Reshaping a nanobody against the ECT2 BRCT domain

Our target is a BRCT domain of mouse ECT2: FKVPPFQDCILSFLGFSDEEKHSMEEMTEMQGGSYLPVGDERCTHLIVEENTVKDLPFEPSKKLFVVKQEWFWGSIQMDARAGETMYLY

We start from this 119-residue nanobody: QLQLVESGGGLVQPGGSLRLSCEASGFTFSKSLMYWYRQAPGKQRELVAFISSGGYTAYADSVKGRFTISRDNAKNTVYLQMNSLRPEDTAIYYCAKNRLIGGTWEPYWGKGTPVTVSS

Backbone model:
């Protein structure tokens, strides 16, 4: 059996249009994860559109993975949670 | 006004191929995320494939490796190439996009194009 790509992941999205964010949130749920607003302490990942985001609006905790959107899509495409270290913002 | 018009469906034998098209108008297509859904008789509508504005794709497990979604922003068109078709792929196929109505996101659907896979 396999684990959904975003099992136990709580995602947040920074730098996306409202439509992009909504669609990515739907995909998150389809892939076994959940999402919360940017900055919520429960989030495990902050997904960043690096072309629109220059600086983060808060100081991320050491436990928060701050990753480029390629982590999100790559995980979905390979049907498994990708290693975060290759996608750090 | 938002329009999505599907075409390309038909009757095909198992193992065959079809290419579906969806022409879009009434919105900025190049910045929109597009979906293909399908609905078989007596079943709920299900996601088949997704393509982001930047070209990232995702697929339902049942179609991975057989179906390919693509887009042509110059023609405001999204495609679904369906290969190695099975009887289980028989459904009405819908092009879709999310839209914001009255503060609520909801899908907008085309009228659909029927696909029948039968010997």
């Amino acid at each position: 059996f396999k684990v959904p790509p975003f099992q136990d992941c709580i995602l947040s999205f920074l730098g996306f249009s409202d439509e992009e964010k909504h669609s990515m949130e739907e995909m998150t749920e389809m892939q076994g994860g959940s999402y919360l607003p940017v900055g919520d302490e429960r989030c495990t990942h902050l997904i960043v559109e690096e072309n629109t985001v220059k600086d983060l609006p808060f100081e991320p905790s050491k436990k928060l993975f701050v990753v480029k959107q390629e982590w999100f899509w790559g995980s979905i495409q390979m049907d498994a949670r990708a290693g975060e270290t290759m996608y750090l913002y | 006004q938002l329009q999505l018009v599907e075409s390309g469906g038909g009757l095909v034998q198992p193992g065959g191929s079809l290419r579906l098209s969806c022409e879009a108008s009434g919105f900025t297509f190049s910045k929109s995320l597009m979906y293909w859904y399908r609905q078989a008789p007596g079943k709920q509508r299900e996601l088949v494939a997704f393509i982001s504005s930047g070209g990232y794709t995702a697929y339902a497990d049942s179609v991975k490796g057989r179906f390919t979604i693509s887009r042509d922003n110059a023609k405001n068109t999204v495609y679904l190439q369906m290969n190695s078709l099975r009887p289980e792929d028989t459904a009405i196929y819908y092009c879709a996009k999310n839209r914001l109505i009255g503060g609520t996101w909801e899908p907008y659907w085309g009228k659909g194009t029927p696909v029948t896979v039968s010997s």

Residues are numbered sequentially along each chain, not by an antibody scheme. Nobody has measured binding here, so every structure and outcome is a computed prediction.

The site is mostly helical. One stretch of the target presents D18, E19, E20, H22, S23, E26, M27 and M30, and another presents Q69, E70, W73, I76 and Q77, with K2 and D79 in loops. At the outset, the binder's CDR1 and CDR3 loops address the first stretch, while CDR2 reaches both.

We begin with two mutations, Y35->E in CDR1 and T57->L in CDR2, and predicted binding hardly changes. Position 35 gives up hydrogen bonds to the target's S23 and E26 and puts a negative charge beside that glutamate, with surprisingly little net effect. Position 57 keeps its hydrogen bond to target Q77, which uses the binder's backbone. The starting design remains the running best.

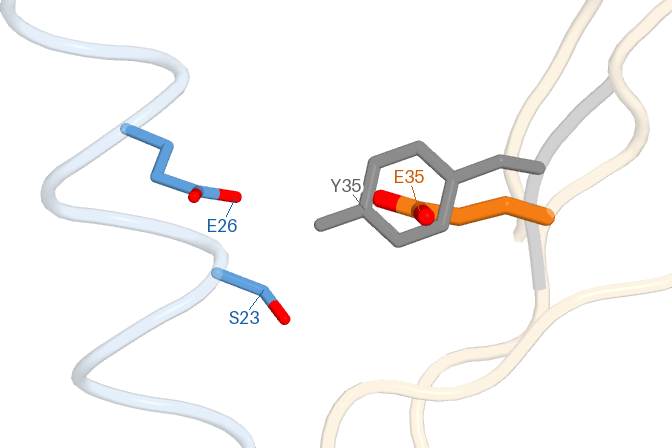
Y35->E beside target S23 and E26, with the old side chain gray, the new one orange and the target's residues blue. Each close-up shows one of several predicted models, with close polar atoms joined by dashes; only those that persist from model to model count as bonds in the text.

Next comes G54->K in CDR2, which is predicted to strengthen binding slightly. Glycine has no lasting contact, whereas lysine reaches the target's E49 and forms a salt bridge. That seems to outweigh what is lost nearby, including a hydrogen bond from binder S53 to target E20. We carry K54 forward.

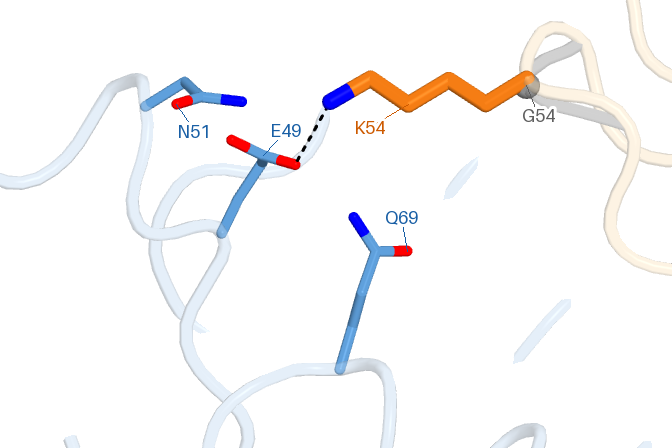
G54->K with target E49, N51 and Q69.

With L33->T in CDR1, the design comes out about level. Leucine rests against the target's E19 and E20, while the smaller, polar threonine hydrogen-bonds to its S23. Binder K54 also switches from target E49 to E20. The exchanges appear to cancel, and leucine stays.

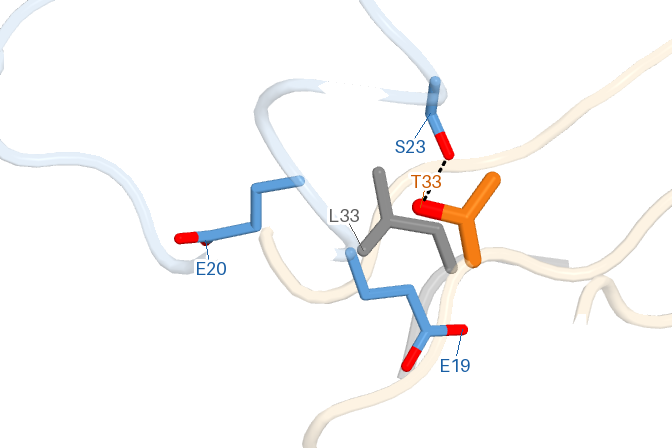
L33->T with target E19, E20 and S23.

One residue earlier, S32->K is predicted to bind worse. Serine only grazes the target's E19, and lysine makes a salt bridge to it, but the binder's K97 loses its own bridge there, and F50 and N98 lose some packing. The new charge may simply take over an occupied partner. We keep serine.

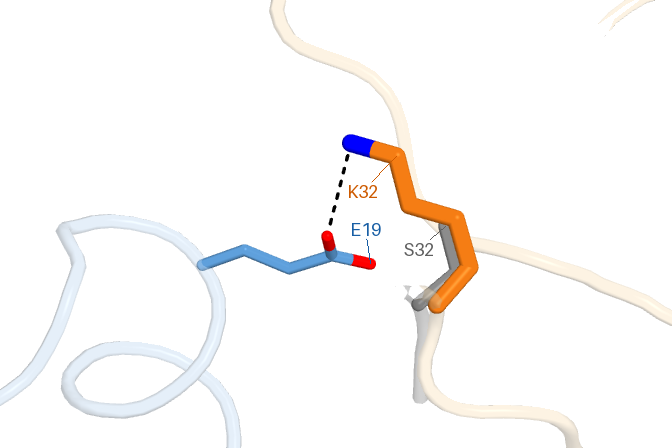
S32->K with target E19.

In CDR3, W105->Y is far inferior by the score. Tyrosine lies against the same target residues as tryptophan, D18, E19 and H22, and even adds a hydrogen bond to the backbone of E19. The contacts therefore don't explain the drop, though the larger indole ring may cover this surface better. Tryptophan stays.

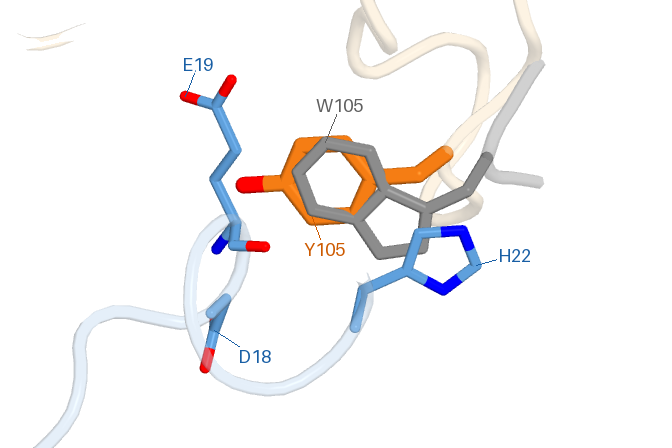
W105->Y with target D18, E19 and H22.

Pairing W105->Y with R99->E, also in CDR3, is predicted to weaken binding relative to the running best. Neither residue at 99 holds a steady contact, tyrosine behaves as before, and binder F50 comes away from target S23 and M27. The loss is smaller than with tyrosine alone, for no evident reason, and both mutations are dropped.

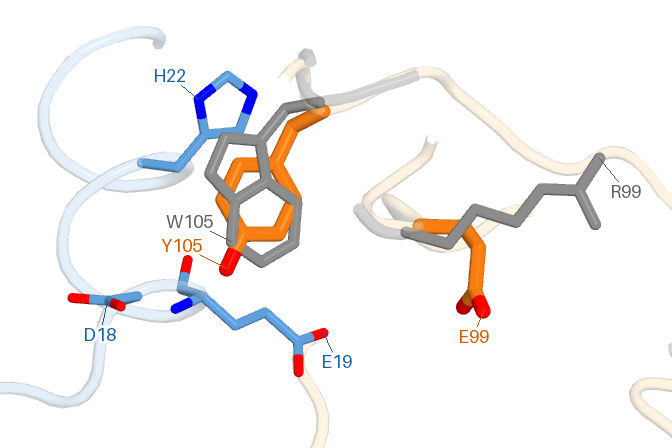
W105->Y and R99->E with target D18, E19 and H22.

Back in CDR2, K54->L is inferior by the score. The salt bridge to target E49 disappears, and leucine merely brushes target Q69. Since lysine beats both glycine and leucine, its charge and reach probably matter more than bulk. We retain K54.

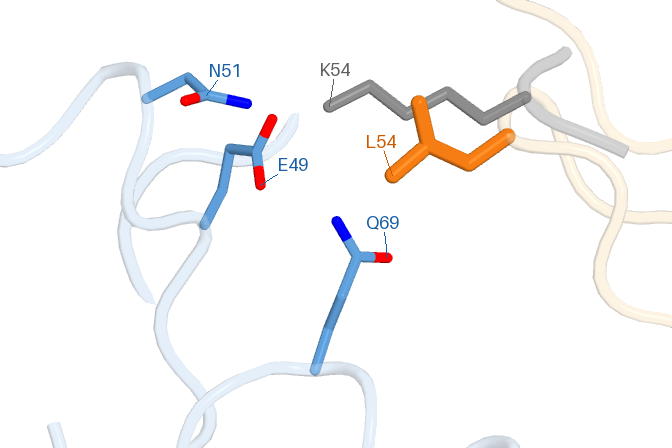
K54->L with target E49, N51 and Q69.

Now take L33->S in CDR1 with L100->K in CDR3, a pair predicted to bind far better. Serine replaces leucine's packing against acidic residues with a backbone hydrogen bond to target E19 and a hydrogen bond to target S23. At 100, where leucine has no stable partner, lysine bridges to target D18. Binder K54 gains a bridge to target E20, while K97 loses its own to E19. Both mutations plausibly suit an acidic surface, but we cannot divide the credit. This becomes the running best.

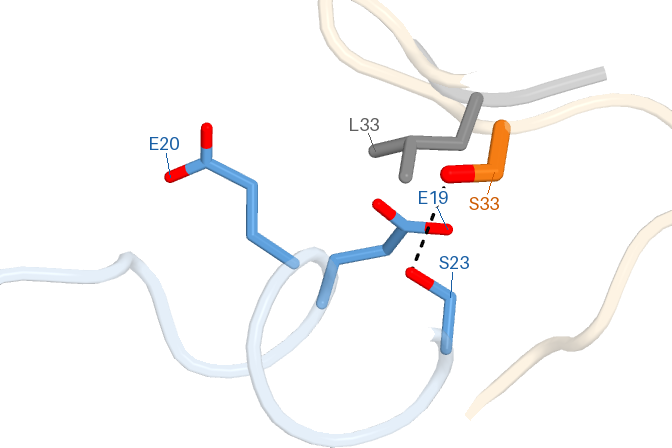
L33->S with target E19, E20 and S23.

The next step, S32->R with Y35->R in CDR1, leaves predicted binding about where it is. R32 leans on target E19, which serine scarcely reaches. R35 replaces tyrosine's hydrogen bond to target E26 with a salt bridge and also bonds to target S23. Extra positive charge is apparently not enough in itself, and neither arginine is kept.

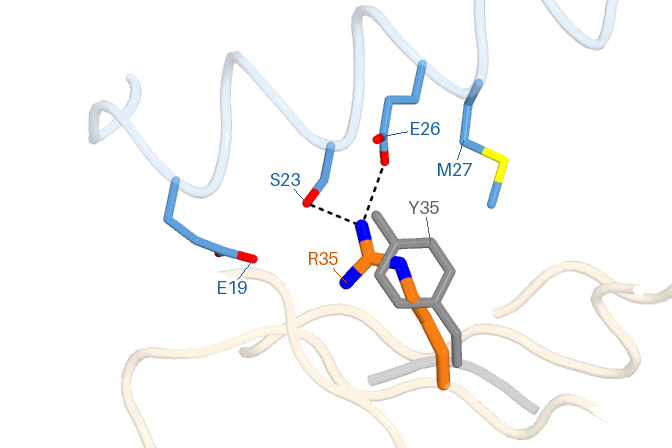
Y35->R with target E19, S23, E26 and M27.

Y56->Q in CDR2 is essentially a tie by the score. Glutamine still sits against the target's W73, but lacks tyrosine's packing with Q69 and hydrogen bond to E70. A backbone hydrogen bond regained between binder T57 and target Q77 may compensate. We continue with tyrosine.

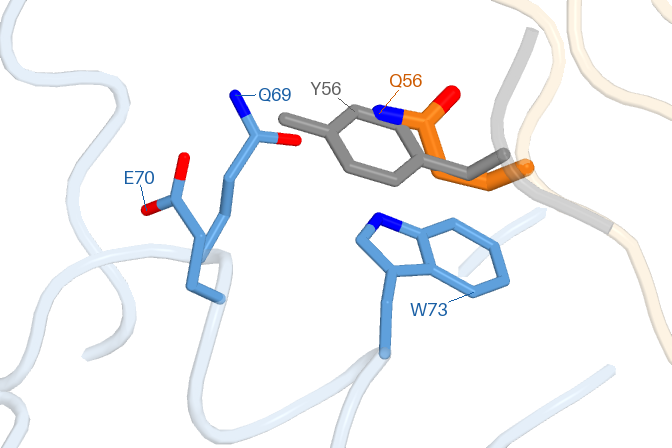
Y56->Q with target Q69, E70 and W73.

Then P107->K in CDR3 proves slightly superior by the score. Proline makes no consistent contact, while lysine forms a salt bridge with target E26. The binder's S32 and Y35 gain hydrogen bonds to target E19 and S23, respectively, although S33 loses its backbone bond and K54 its bridge to target E20. Those trades may explain why the gain is small. K107 joins the running best.

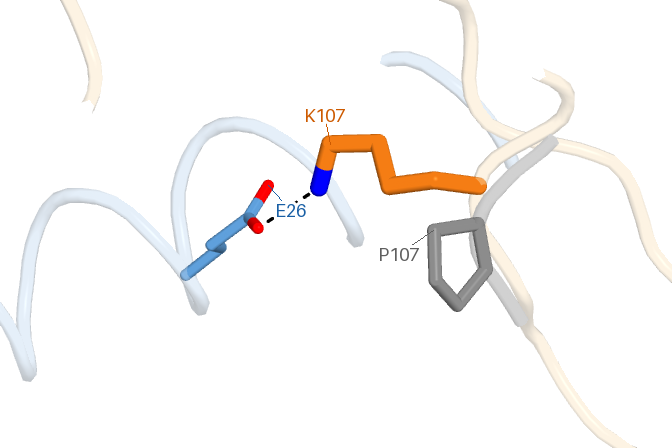
P107->K with target E26.

Returning to CDR1, S33->F is predicted to weaken binding. Serine by now touches the target only lightly, and phenylalanine presses against its E20, S23, M24 and W73. However, binder F50 loses its packing with target S23, and Y56 with target Q69 and E70. The ring may be crowding its neighbors, and we stay with serine.

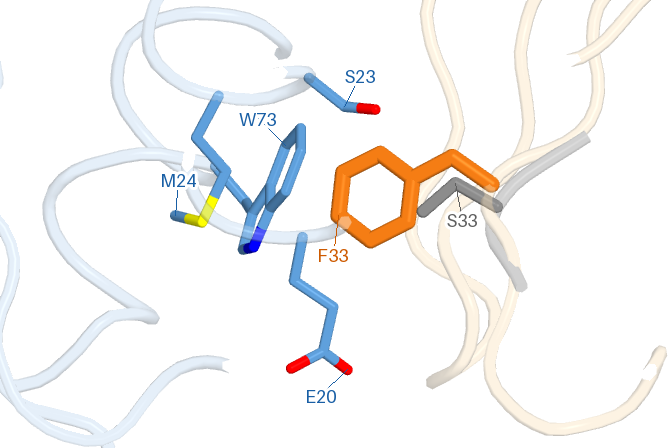
S33->F with target E20, S23, M24 and W73.

With N98->R in CDR3, the design is predicted to bind far worse. Asparagine lies against the target's H22 and hydrogen-bonds to its S23 and E26. Arginine bonds to H22 and bridges to E26, but gives up S23. Those contacts look reasonable and don't account for so large a fall; perhaps the long, charged side chain fits poorly here. It is discarded.

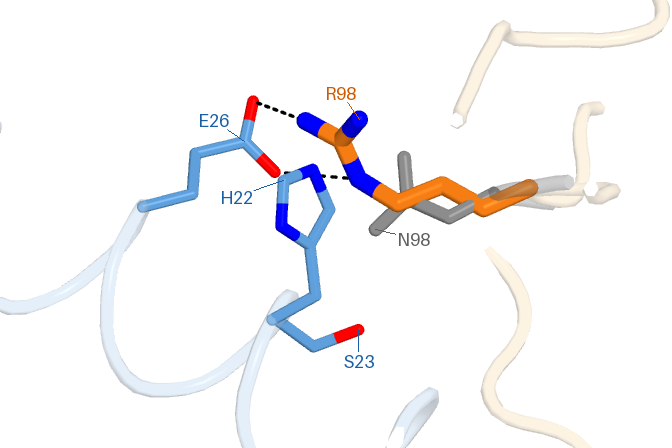
N98->R with target H22, S23 and E26.

N98->L with T104->S, both in CDR3, makes little difference to predicted binding. Leucine trades asparagine's hydrogen bonds for packing across target E19, H22 and S23, and position 104 has no regular contact either way. The running best stands.

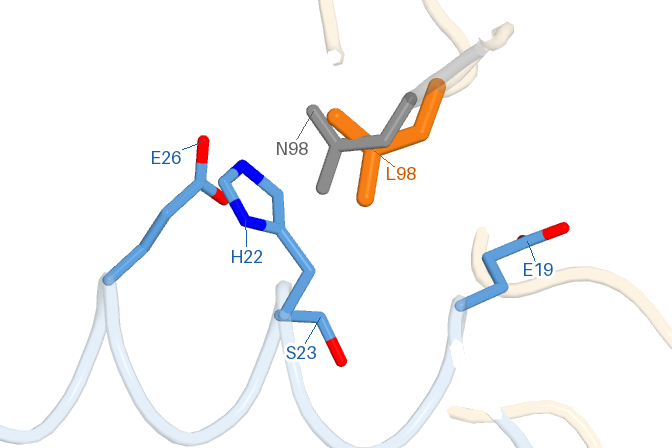
N98->L, from the paired mutations, with target E19, H22, S23 and E26.

N98->L on its own is also about even by the score. Leucine meets the same target residues, so T104->S seems to contribute little. Packing can apparently substitute for hydrogen bonds here, which suggests that arginine's trouble is its length or charge more than the lost bond to target S23. Asparagine stays.

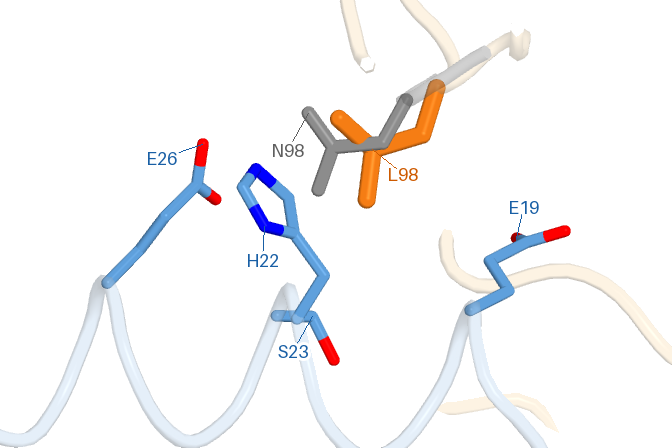
N98->L alone with target E19, H22, S23 and E26.

In CDR2, A58->M neither strengthens nor weakens predicted binding appreciably. Alanine just reaches the target's I76, while methionine settles against its M27, M30 and I76. That looks like a good hydrophobic match, and the contacts don't tell us why it brings no gain. Alanine remains.

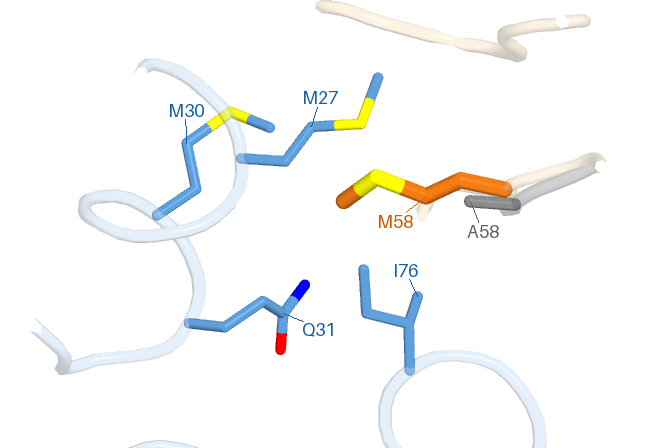
A58->M with target M27, M30, Q31 and I76.

The best design overall carries L33->S, G54->K, L100->K and P107->K. Its interface is modelled with confidence, and it is predicted to bind far better than the start. Here is its sequence: QLQLVESGGGLVQPGGSLRLSCEASGFTFSKSSMYWYRQAPGKQRELVAFISSKGYTAYADSVKGRFTISRDNAKNTVYLQMNSLRPEDTAIYYCAKNRKIGGTWEKYWGKGTPVTVSS

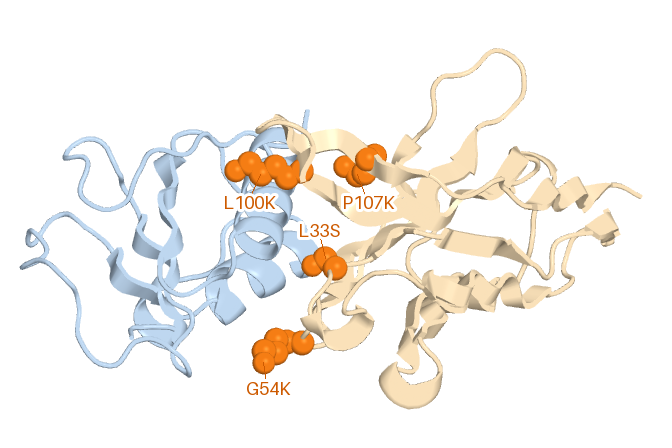
The whole final complex, with the target pale blue, the binder pale orange and the side chains that differ from the start as orange spheres.

So what does this target want? The predictions favor an aromatic core supported by polar and basic residues. The binder's W105 covers target D18, E19 and H22, and tyrosine is a poor substitute. Binder F50 and Y56 meet target W73, with glutamine tolerated at 56, and L47 meets target M30. Binder Y35 and N98 hydrogen-bond to target S23 and E26, while S32 and K97 hold target E19.

The predictions also favor lysine at binder positions that previously lack a partner: 54, 107, and 100 in company with a small serine at 33. Of these lysines, only K107 shows a steady salt bridge in the final model, so general attraction to the acidic surface may be part of the benefit. What they discourage in the binder is lysine at 32, arginine at 98, phenylalanine at 33 and tyrosine at 105. Each of those makes a new contact yet is predicted to bind worse, so judge a mutation by what happens to the whole interface.